# Point mutations in a minibinder against a Lysobacter DUF4279 protein

Target, a DUF4279 domain-containing protein from Lysobacter: MNDTRVLHTVAIYLKGDDLVPEELNARIGTEADESHRRGDNYISANGREITRRTGLWKLSRTEKSTVDLPALLKQLTSELSVKNAGLSDLPGVEEAFVDVFIAQAADAGGGGTSEFEIDSSSIAELGKLGLPIRFTIAIIRD

Starting minibinder, 77 residues: SRPRLKDRKFKFDKKNNLYILTLEILHEGKIFKFIYKISPAGEVLDEEGEIDEKIVDEVLEIIDKALVVAIIMAKDN

Here is the predicted structure of the unmutated complex.
């Protein structure tokens, strides 16, 4: 659907109550794009202070086209050091997964069909991570 | 149990020249409503809604995804 707006975000999420982002940055060999510790404060648009209840380390890549989930996956996996065995085994990590977020505009009738593909080499690279892959699909209506 | 998005509405308010994103998030049989006002430049101008502290990180994750989409849509018009 060439006229359908598509947003793809592929992300690795590492979560845990005792997660220390700086330690994970060092062990993984790259810095998270988004991270926090349990107890860190999030400041909302209204200035409300909201306390984080767990830690997060997140690395993500986003593309605003009908392309190219395999390319996003390869970008994401290429930033990880082969020196890291098992992301889910890192200290402080209680939950780990890959999230494939796809936001797609509905057609004029409120529906539509889209197709996306993950090639075999990308599947192989993802398999090395040993993580579940979660798909989050949002259909956007006017 | 995890919270999940039950409903999403996104509208342009011509009178105030801003977009309104309304989210309903379901958790353990309860619905939590959130409203965000977004400028055409993509800035979040106002927010409403109460976040349960026990699930705050999960709720913010859902909201963040919805906001990224809404901000992009607001700026594309």
């Amino acid at each position: 659907m060439n006229d359908t707006r598509v947003l793809h975000t592929v992300a690795i999420y590492l979560k845990g109550d005792d997660l220390v982002p700086e330690e994970l940055n060092a062990r993984i060999g790259t810095e998270a794009d988004e991270s926090h510790r349990r107890g860190d404060n999030y400041i909302s648009a209204n200035g409300r202070e909201i306390t984080r209840r767990t830690g997060l380390w997140k690395l993500s890549r986003t593309e605003k086209s009908t392309v190219d989930l395999p390319a996003l996956l390869k970008q994401l996996t290429s930033e990880l050091s082969v020196k890291n065995a098992g992301l889910s085994d890192l200290p402080g990590v209680e939950e780990a997964f890959v999230d494939v977020f796809i936001a797609q505009a509905a057609d004029a009738g409120g529906g539509g069909t889209s197709e996306f593909e993950i090639d075999s080499s990308s599947i192989a690279e993802l398999g090395k991570l040993g993580l579940p892959i979660r798909f989050t699909i949002a259909i956007i209506r006017d | 149990s995890r919270p999940r998005l039950k409903d999403r509405k996104f509208k342009f308010d011509k009178k105030n020249n801003l977009y309104i994103l309304t989210l309903e998030i379901l958790h353990e049989g309860k619905i939590f409503k959130f409203i965000y006002k977004i400028s055409p430049a993509g800035e979040v101008l106002d927010e409403e809604g109460e976040i349960d502290e026990k699930i705050v990180d999960e709720v913010l994750e859902i909201i963040d995804k919805a906001l990224v989409v809404a901000i992009i849509m607001a700026k594309d018009n």

The site lay mostly on the target's strands. The binder's helix crossed hydrophobic target residues, including L7, Y42, I50, F101 and I140, and formed salt bridges with target K15, R52, K64 and D99. Its first strand reached target I140, and its fourth ran beside target S44 to N46.

Binding was never measured, and all structures and outcomes here came from computational prediction. Each mutant was made from the current lead, initially the starting design.

## 1. I51->R

Binder loop residue I51 only grazed target I50. The binder bearing I51->R was predicted to underperform the current lead. The arginine lay against target R48, and binder V56 lost its contacts with target I50 and R53. Charge repulsion probably contributed.

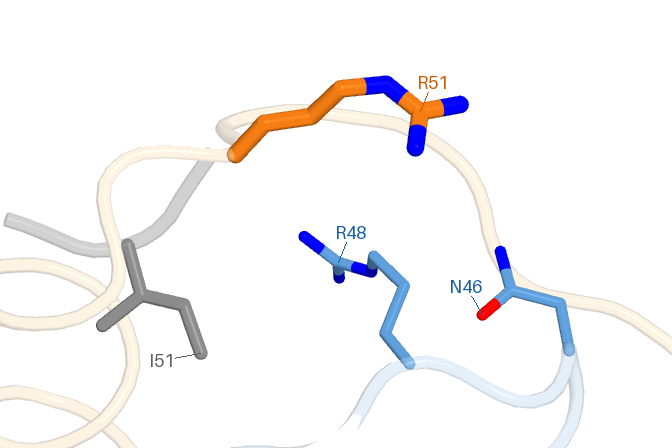
I51->R with target N46 and R48 in blue, the old side chain in gray (overlaid on the new pose) and the new one in orange. Only one of the repeated predictions is pictured each time, with dashes for its possible hydrogen bonds; the text follows the consensus of the predictions, so the two can differ.

## 2. D76->G

D76, at the end of the binder's helix, formed a salt bridge with target K64. With D76->G in place, modelled binding was about the same as for the current lead. Glycine merely brushed target T4, and binder I72 also lost touch with target K64, suggesting that this lysine contributed little.

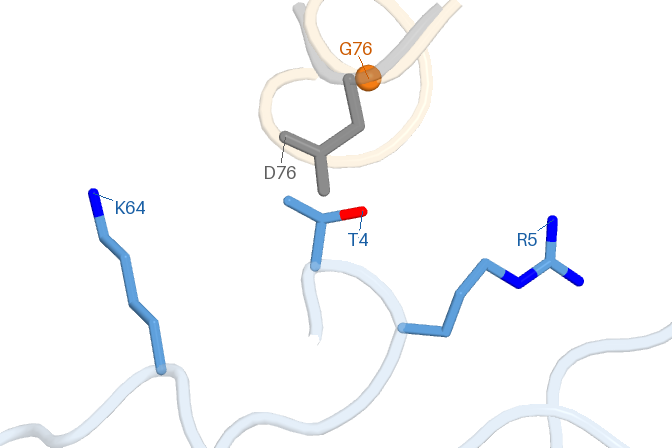
D76->G with target T4, R5 and K64.

## 3. V56->W

V56, on the binder's helix, rested against target I50 and R53. The V56->W mutation compromised predicted affinity. Tryptophan kept target I50 but lost R53, while binder L60 gained contact with I50. The large ring may have fitted poorly where a compact side chain had sat.

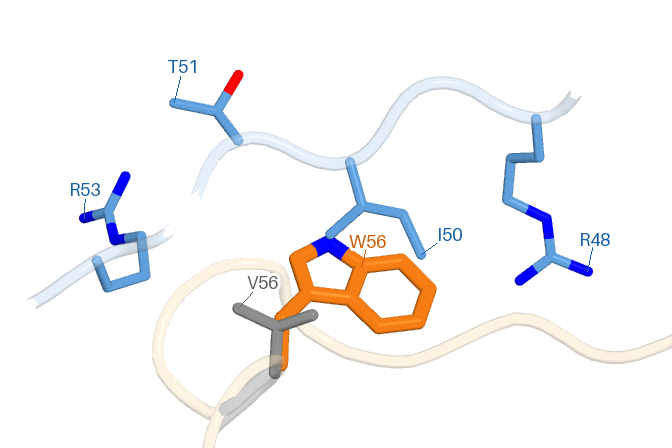
V56->W with target R48, I50, T51 and R53.

## 4. E61->K

Binder helix residue E61 lay against target Y13 and paired with target K15. The E61->K mutant fell behind the current lead in the prediction. Lysine kept the tyrosine contact but lost the salt bridge and sat near target R134, a likely source of repulsion. Binder E58 took over the pairing with K15, apparently without compensating.

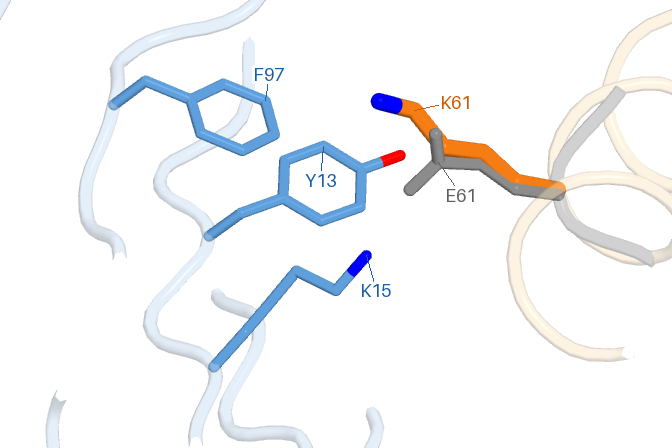
E61->K with target Y13, K15 and F97.

## 5. R2->E

Binder loop residue R2 sat near the like-charged target R134. With R2->E in place, computed binding was weaker than for the current lead. Glutamate hardly reached R134 and formed no salt bridge. The cost may have been indirect, since binder V56 and E61 lost packing contacts and binder D57 lost its salt bridge to target R52.

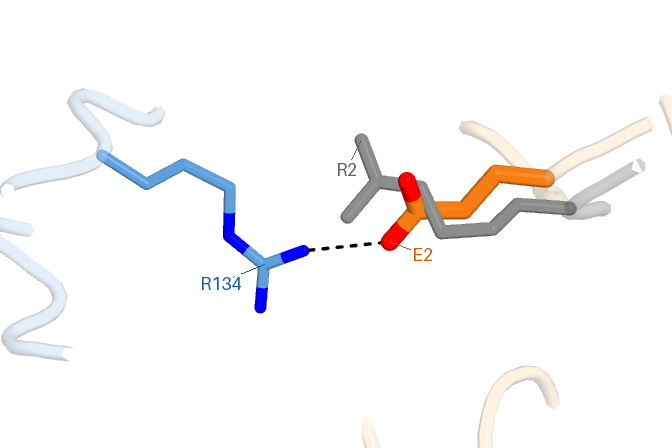
R2->E with target R134.

## 6. E47->Y

E47, on the binder's fourth strand, lay along target S44, A45 and N46, with a hydrogen bond to S44 and a backbone hydrogen bond to N46. The E47->Y mutation reduced predicted affinity. Tyrosine still touched S44 and N46 but made neither bond, perhaps because its bulk disturbed the close approach.

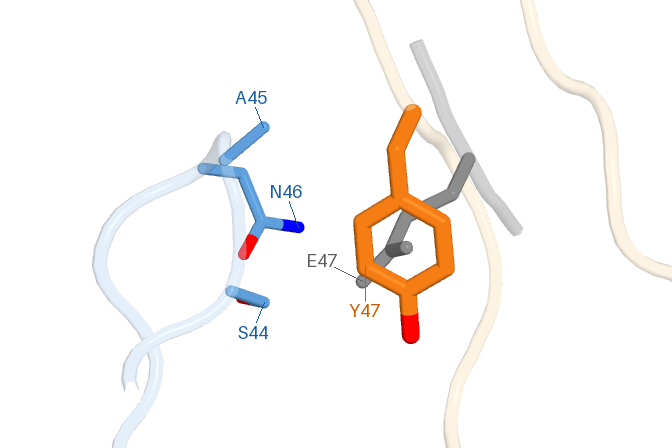
E47->Y with target S44, A45 and N46.

## 7. R8->Q

R8, on the binder's first strand, leaned on target I140. The binder bearing R8->Q was predicted to outperform the current lead and replaced it. Glutamine kept that contact and added a backbone-to-backbone hydrogen bond with target R141. Binder D7 also paired with R141, and binder L5 met target F101. Removing a long, positive side chain probably let the strands settle together.

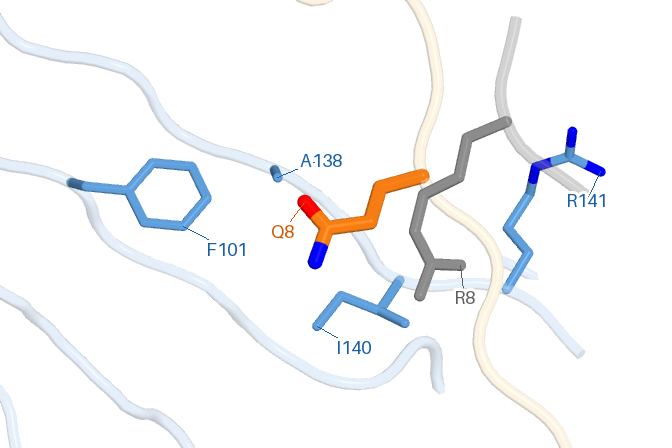
R8->Q with target F101, A138, I140 and R141.

## 8. M73->W

M73, late in the binder's helix, touched target I140. With M73->W in place, modelled binding was stronger than for the current lead, and the mutation was kept. Tryptophan spanned target R5, A105 and I140. Its broad ring probably buried enough surface to outweigh losses elsewhere, including binder V69's contact with target L7.

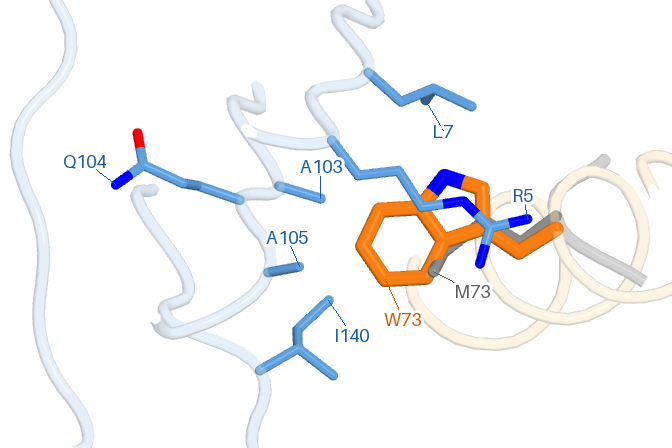
M73->W with target R5, L7, A103, Q104, A105 and I140.

## 9. Q8->V

Binder Q8 touched target I140 and bonded through its backbone to target R141. The Q8->V mutation boosted predicted affinity, and this mutant became the current lead. Valine preserved both interactions, and binder R2 regained packing against target R134. A branched, nonpolar residue likely suited both the strand conformation and the neighbouring isoleucine.

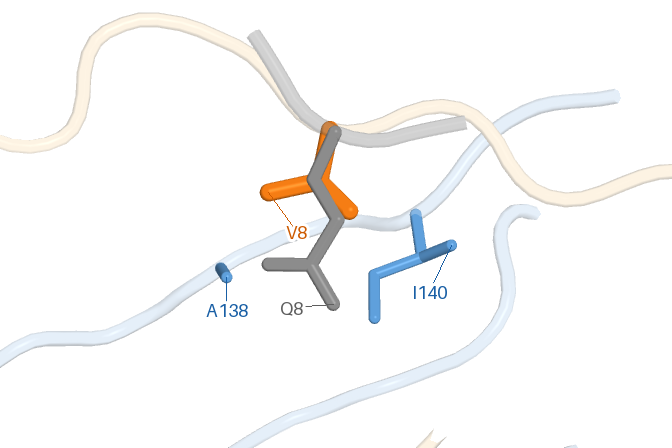
Q8->V with target A138 and I140.

## 10. E53->L

Binder loop residue E53 made only glancing contact with target R53. The binder bearing E53->L was predicted to perform like the current lead, which was retained. Leucine just skimmed target I50 and R53, probably burying too little surface to matter.

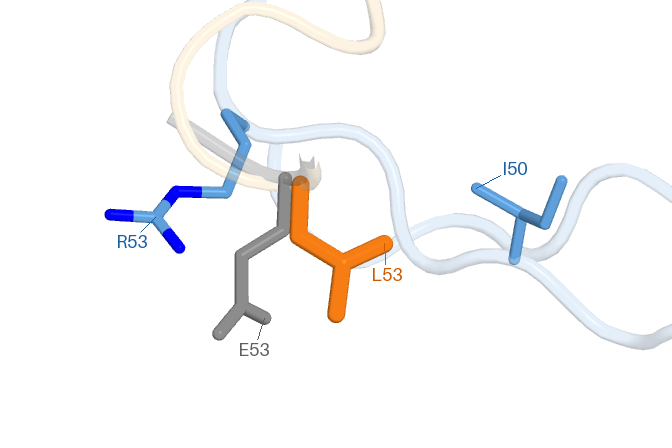
E53->L with target I50 and R53.

## 11. R2->Q

Binder R2 now lay against target R134 despite their shared charge. With R2->Q in place, computed binding was about the same, so the current lead stood. Glutamine made no lasting target contact. Lost packing may have offset the relief from repulsion, or both may have been minor.

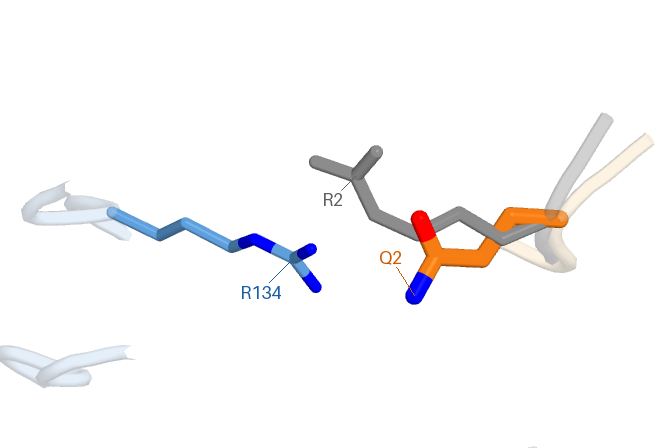
R2->Q with target R134.

## 12. F10->W

F10, on the binder's first strand, shared a backbone-to-backbone hydrogen bond with target R141. The F10->W mutation left predicted affinity much as it was and was not adopted. Tryptophan kept the bond but added no contact of its own, suggesting that this position worked through its backbone.

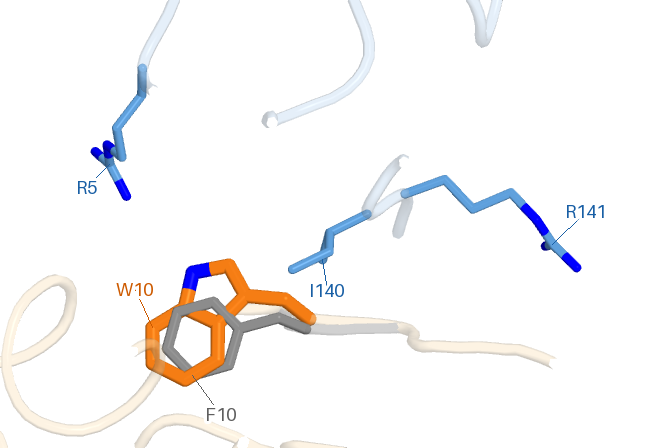
F10->W with target R5, I140 and R141.

## 13. V69->L

Binder helix residue V69 sat against target F101 and A103. The V69->L mutant matched the current lead in the prediction and was set aside. Leucine kept A103 and exchanged F101 for target L7 and I140, apparently an even trade within the hydrophobic patch.

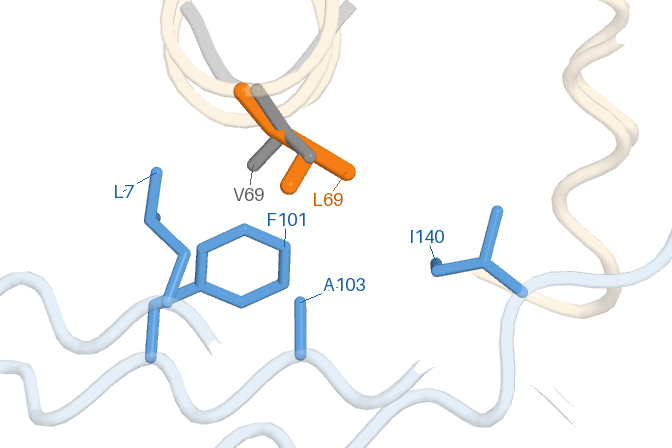
V69->L with target L7, F101, A103 and I140.

## 14. D76->E

Binder D76 still paired with target K64. With D76->E in place, expected binding was similar to that of the current lead, which stayed. The longer glutamate formed salt bridges with both target R5 and K64. As glycine had also been tolerated, these pairs probably added little, perhaps because water competed for the charges.

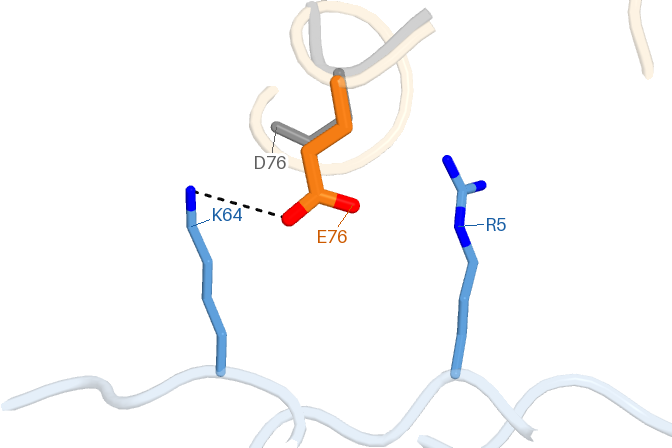
D76->E with target R5 and K64.

## 15. R2->N

Binder R2 remained against target R134. The R2->N mutation spared predicted affinity but was not carried forward. Asparagine scarcely reached R134. Together with the glutamine mutant, this suggested that the arginine was dispensable, although reversing its charge had hurt the starting design.

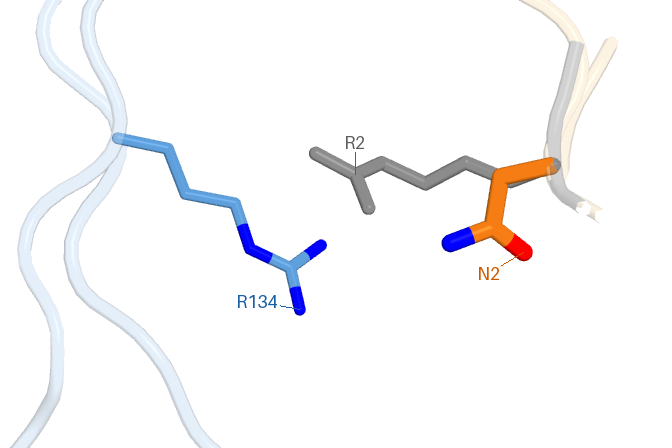
R2->N with target R134.

## 16. E47->A

Binder E47 touched and hydrogen-bonded to target S44 and N46. The binder bearing E47->A was modelled as level with the current lead and did not replace it. Alanine kept only the backbone hydrogen bond to N46. Since tyrosine had lost that bond, it may have mattered more than the glutamate side chain.

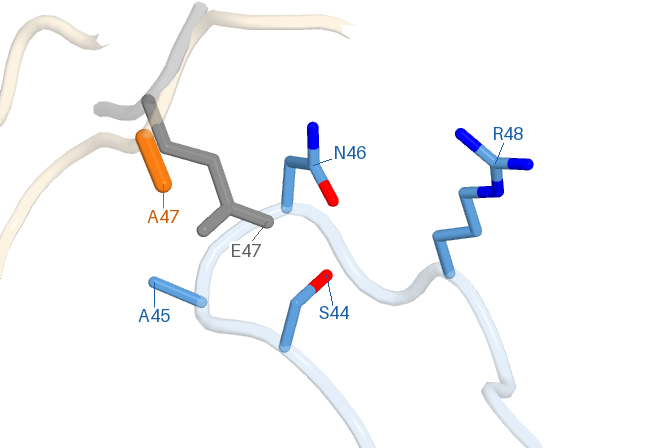
E47->A with target S44, A45, N46 and R48.

## 17. E58->R

Binder helix residue E58 had marginal contact with target K15. With E58->R in place, predicted binding was about the same, and the current lead was kept. Arginine formed a salt bridge with target E95 but approached target K15 and R134, so attraction and repulsion may have cancelled.

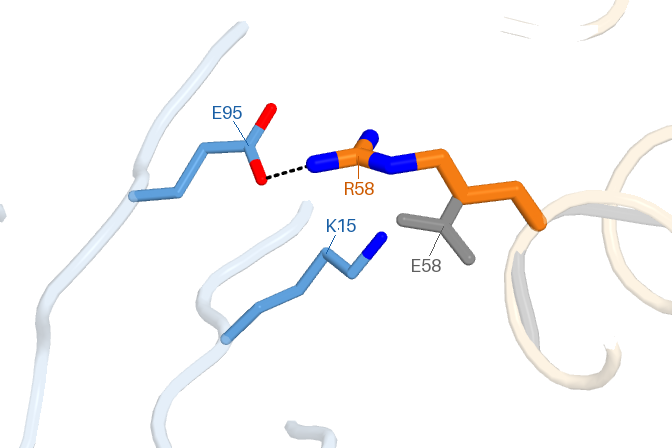
E58->R with target K15 and E95.

## 18. D46->E

D46, on the binder's fourth strand, now only brushed target N46. The D46->E mutation made little difference to computed affinity and was dropped. Glutamate touched N46 just as lightly, so the extra length apparently offered nothing.

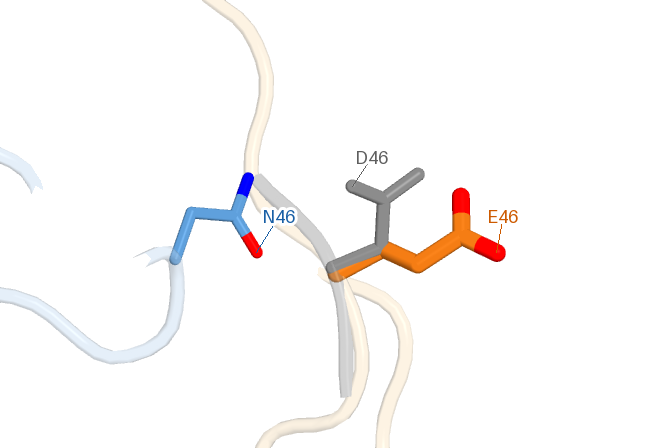
D46->E with target N46.

## The resulting design

The best design was mutant 9, carrying R8->V (by way of glutamine) and M73->W. It was predicted to bind far better than the starting design, with a confidently modelled interface.

Final sequence: SRPRLKDVKFKFDKKNNLYILTLEILHEGKIFKFIYKISPAGEVLDEEGEIDEKIVDEVLEIIDKALVVAIIWAKDN

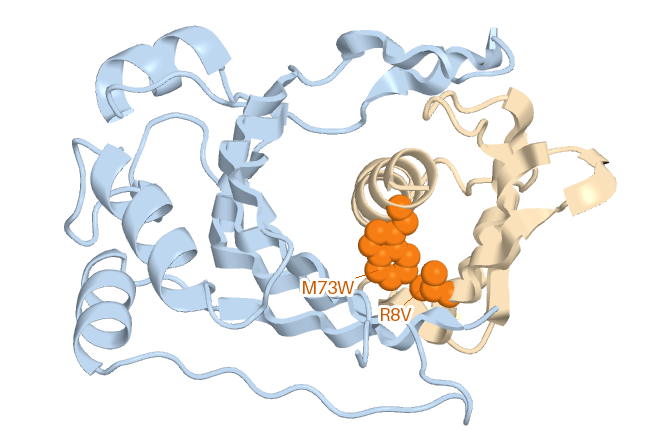
The whole final complex, with the target in pale blue, the binder in pale orange and the changed binder side chains, V8 and W73, as orange spheres.

## What this target wants from a binder

The predictions favored nonpolar packing around target I140, from a compact, strand-forming valine at binder position 8 and a broad tryptophan at 73. In that design, the backbones of binder V8 and F10 paired with target R141, and binder D7 supplied a counter-charge.

They also favored a compact hydrophobic residue at binder position 56, an acid at 61 facing target K15, and a residue at 47 that preserved the backbone bond to target N46. Either valine or leucine served at 69. Binder D57, L60, K65 and I72 also lined the interface but were never varied.

The substitutions tried at binder positions 10, 46, 53, 58 and 76 made little difference, even when they added salt bridges. The changes to avoid, according to the predictions, were positive charge at binder positions 51 and 61, bulky aromatics at 47 and 56, and glutamate at 2.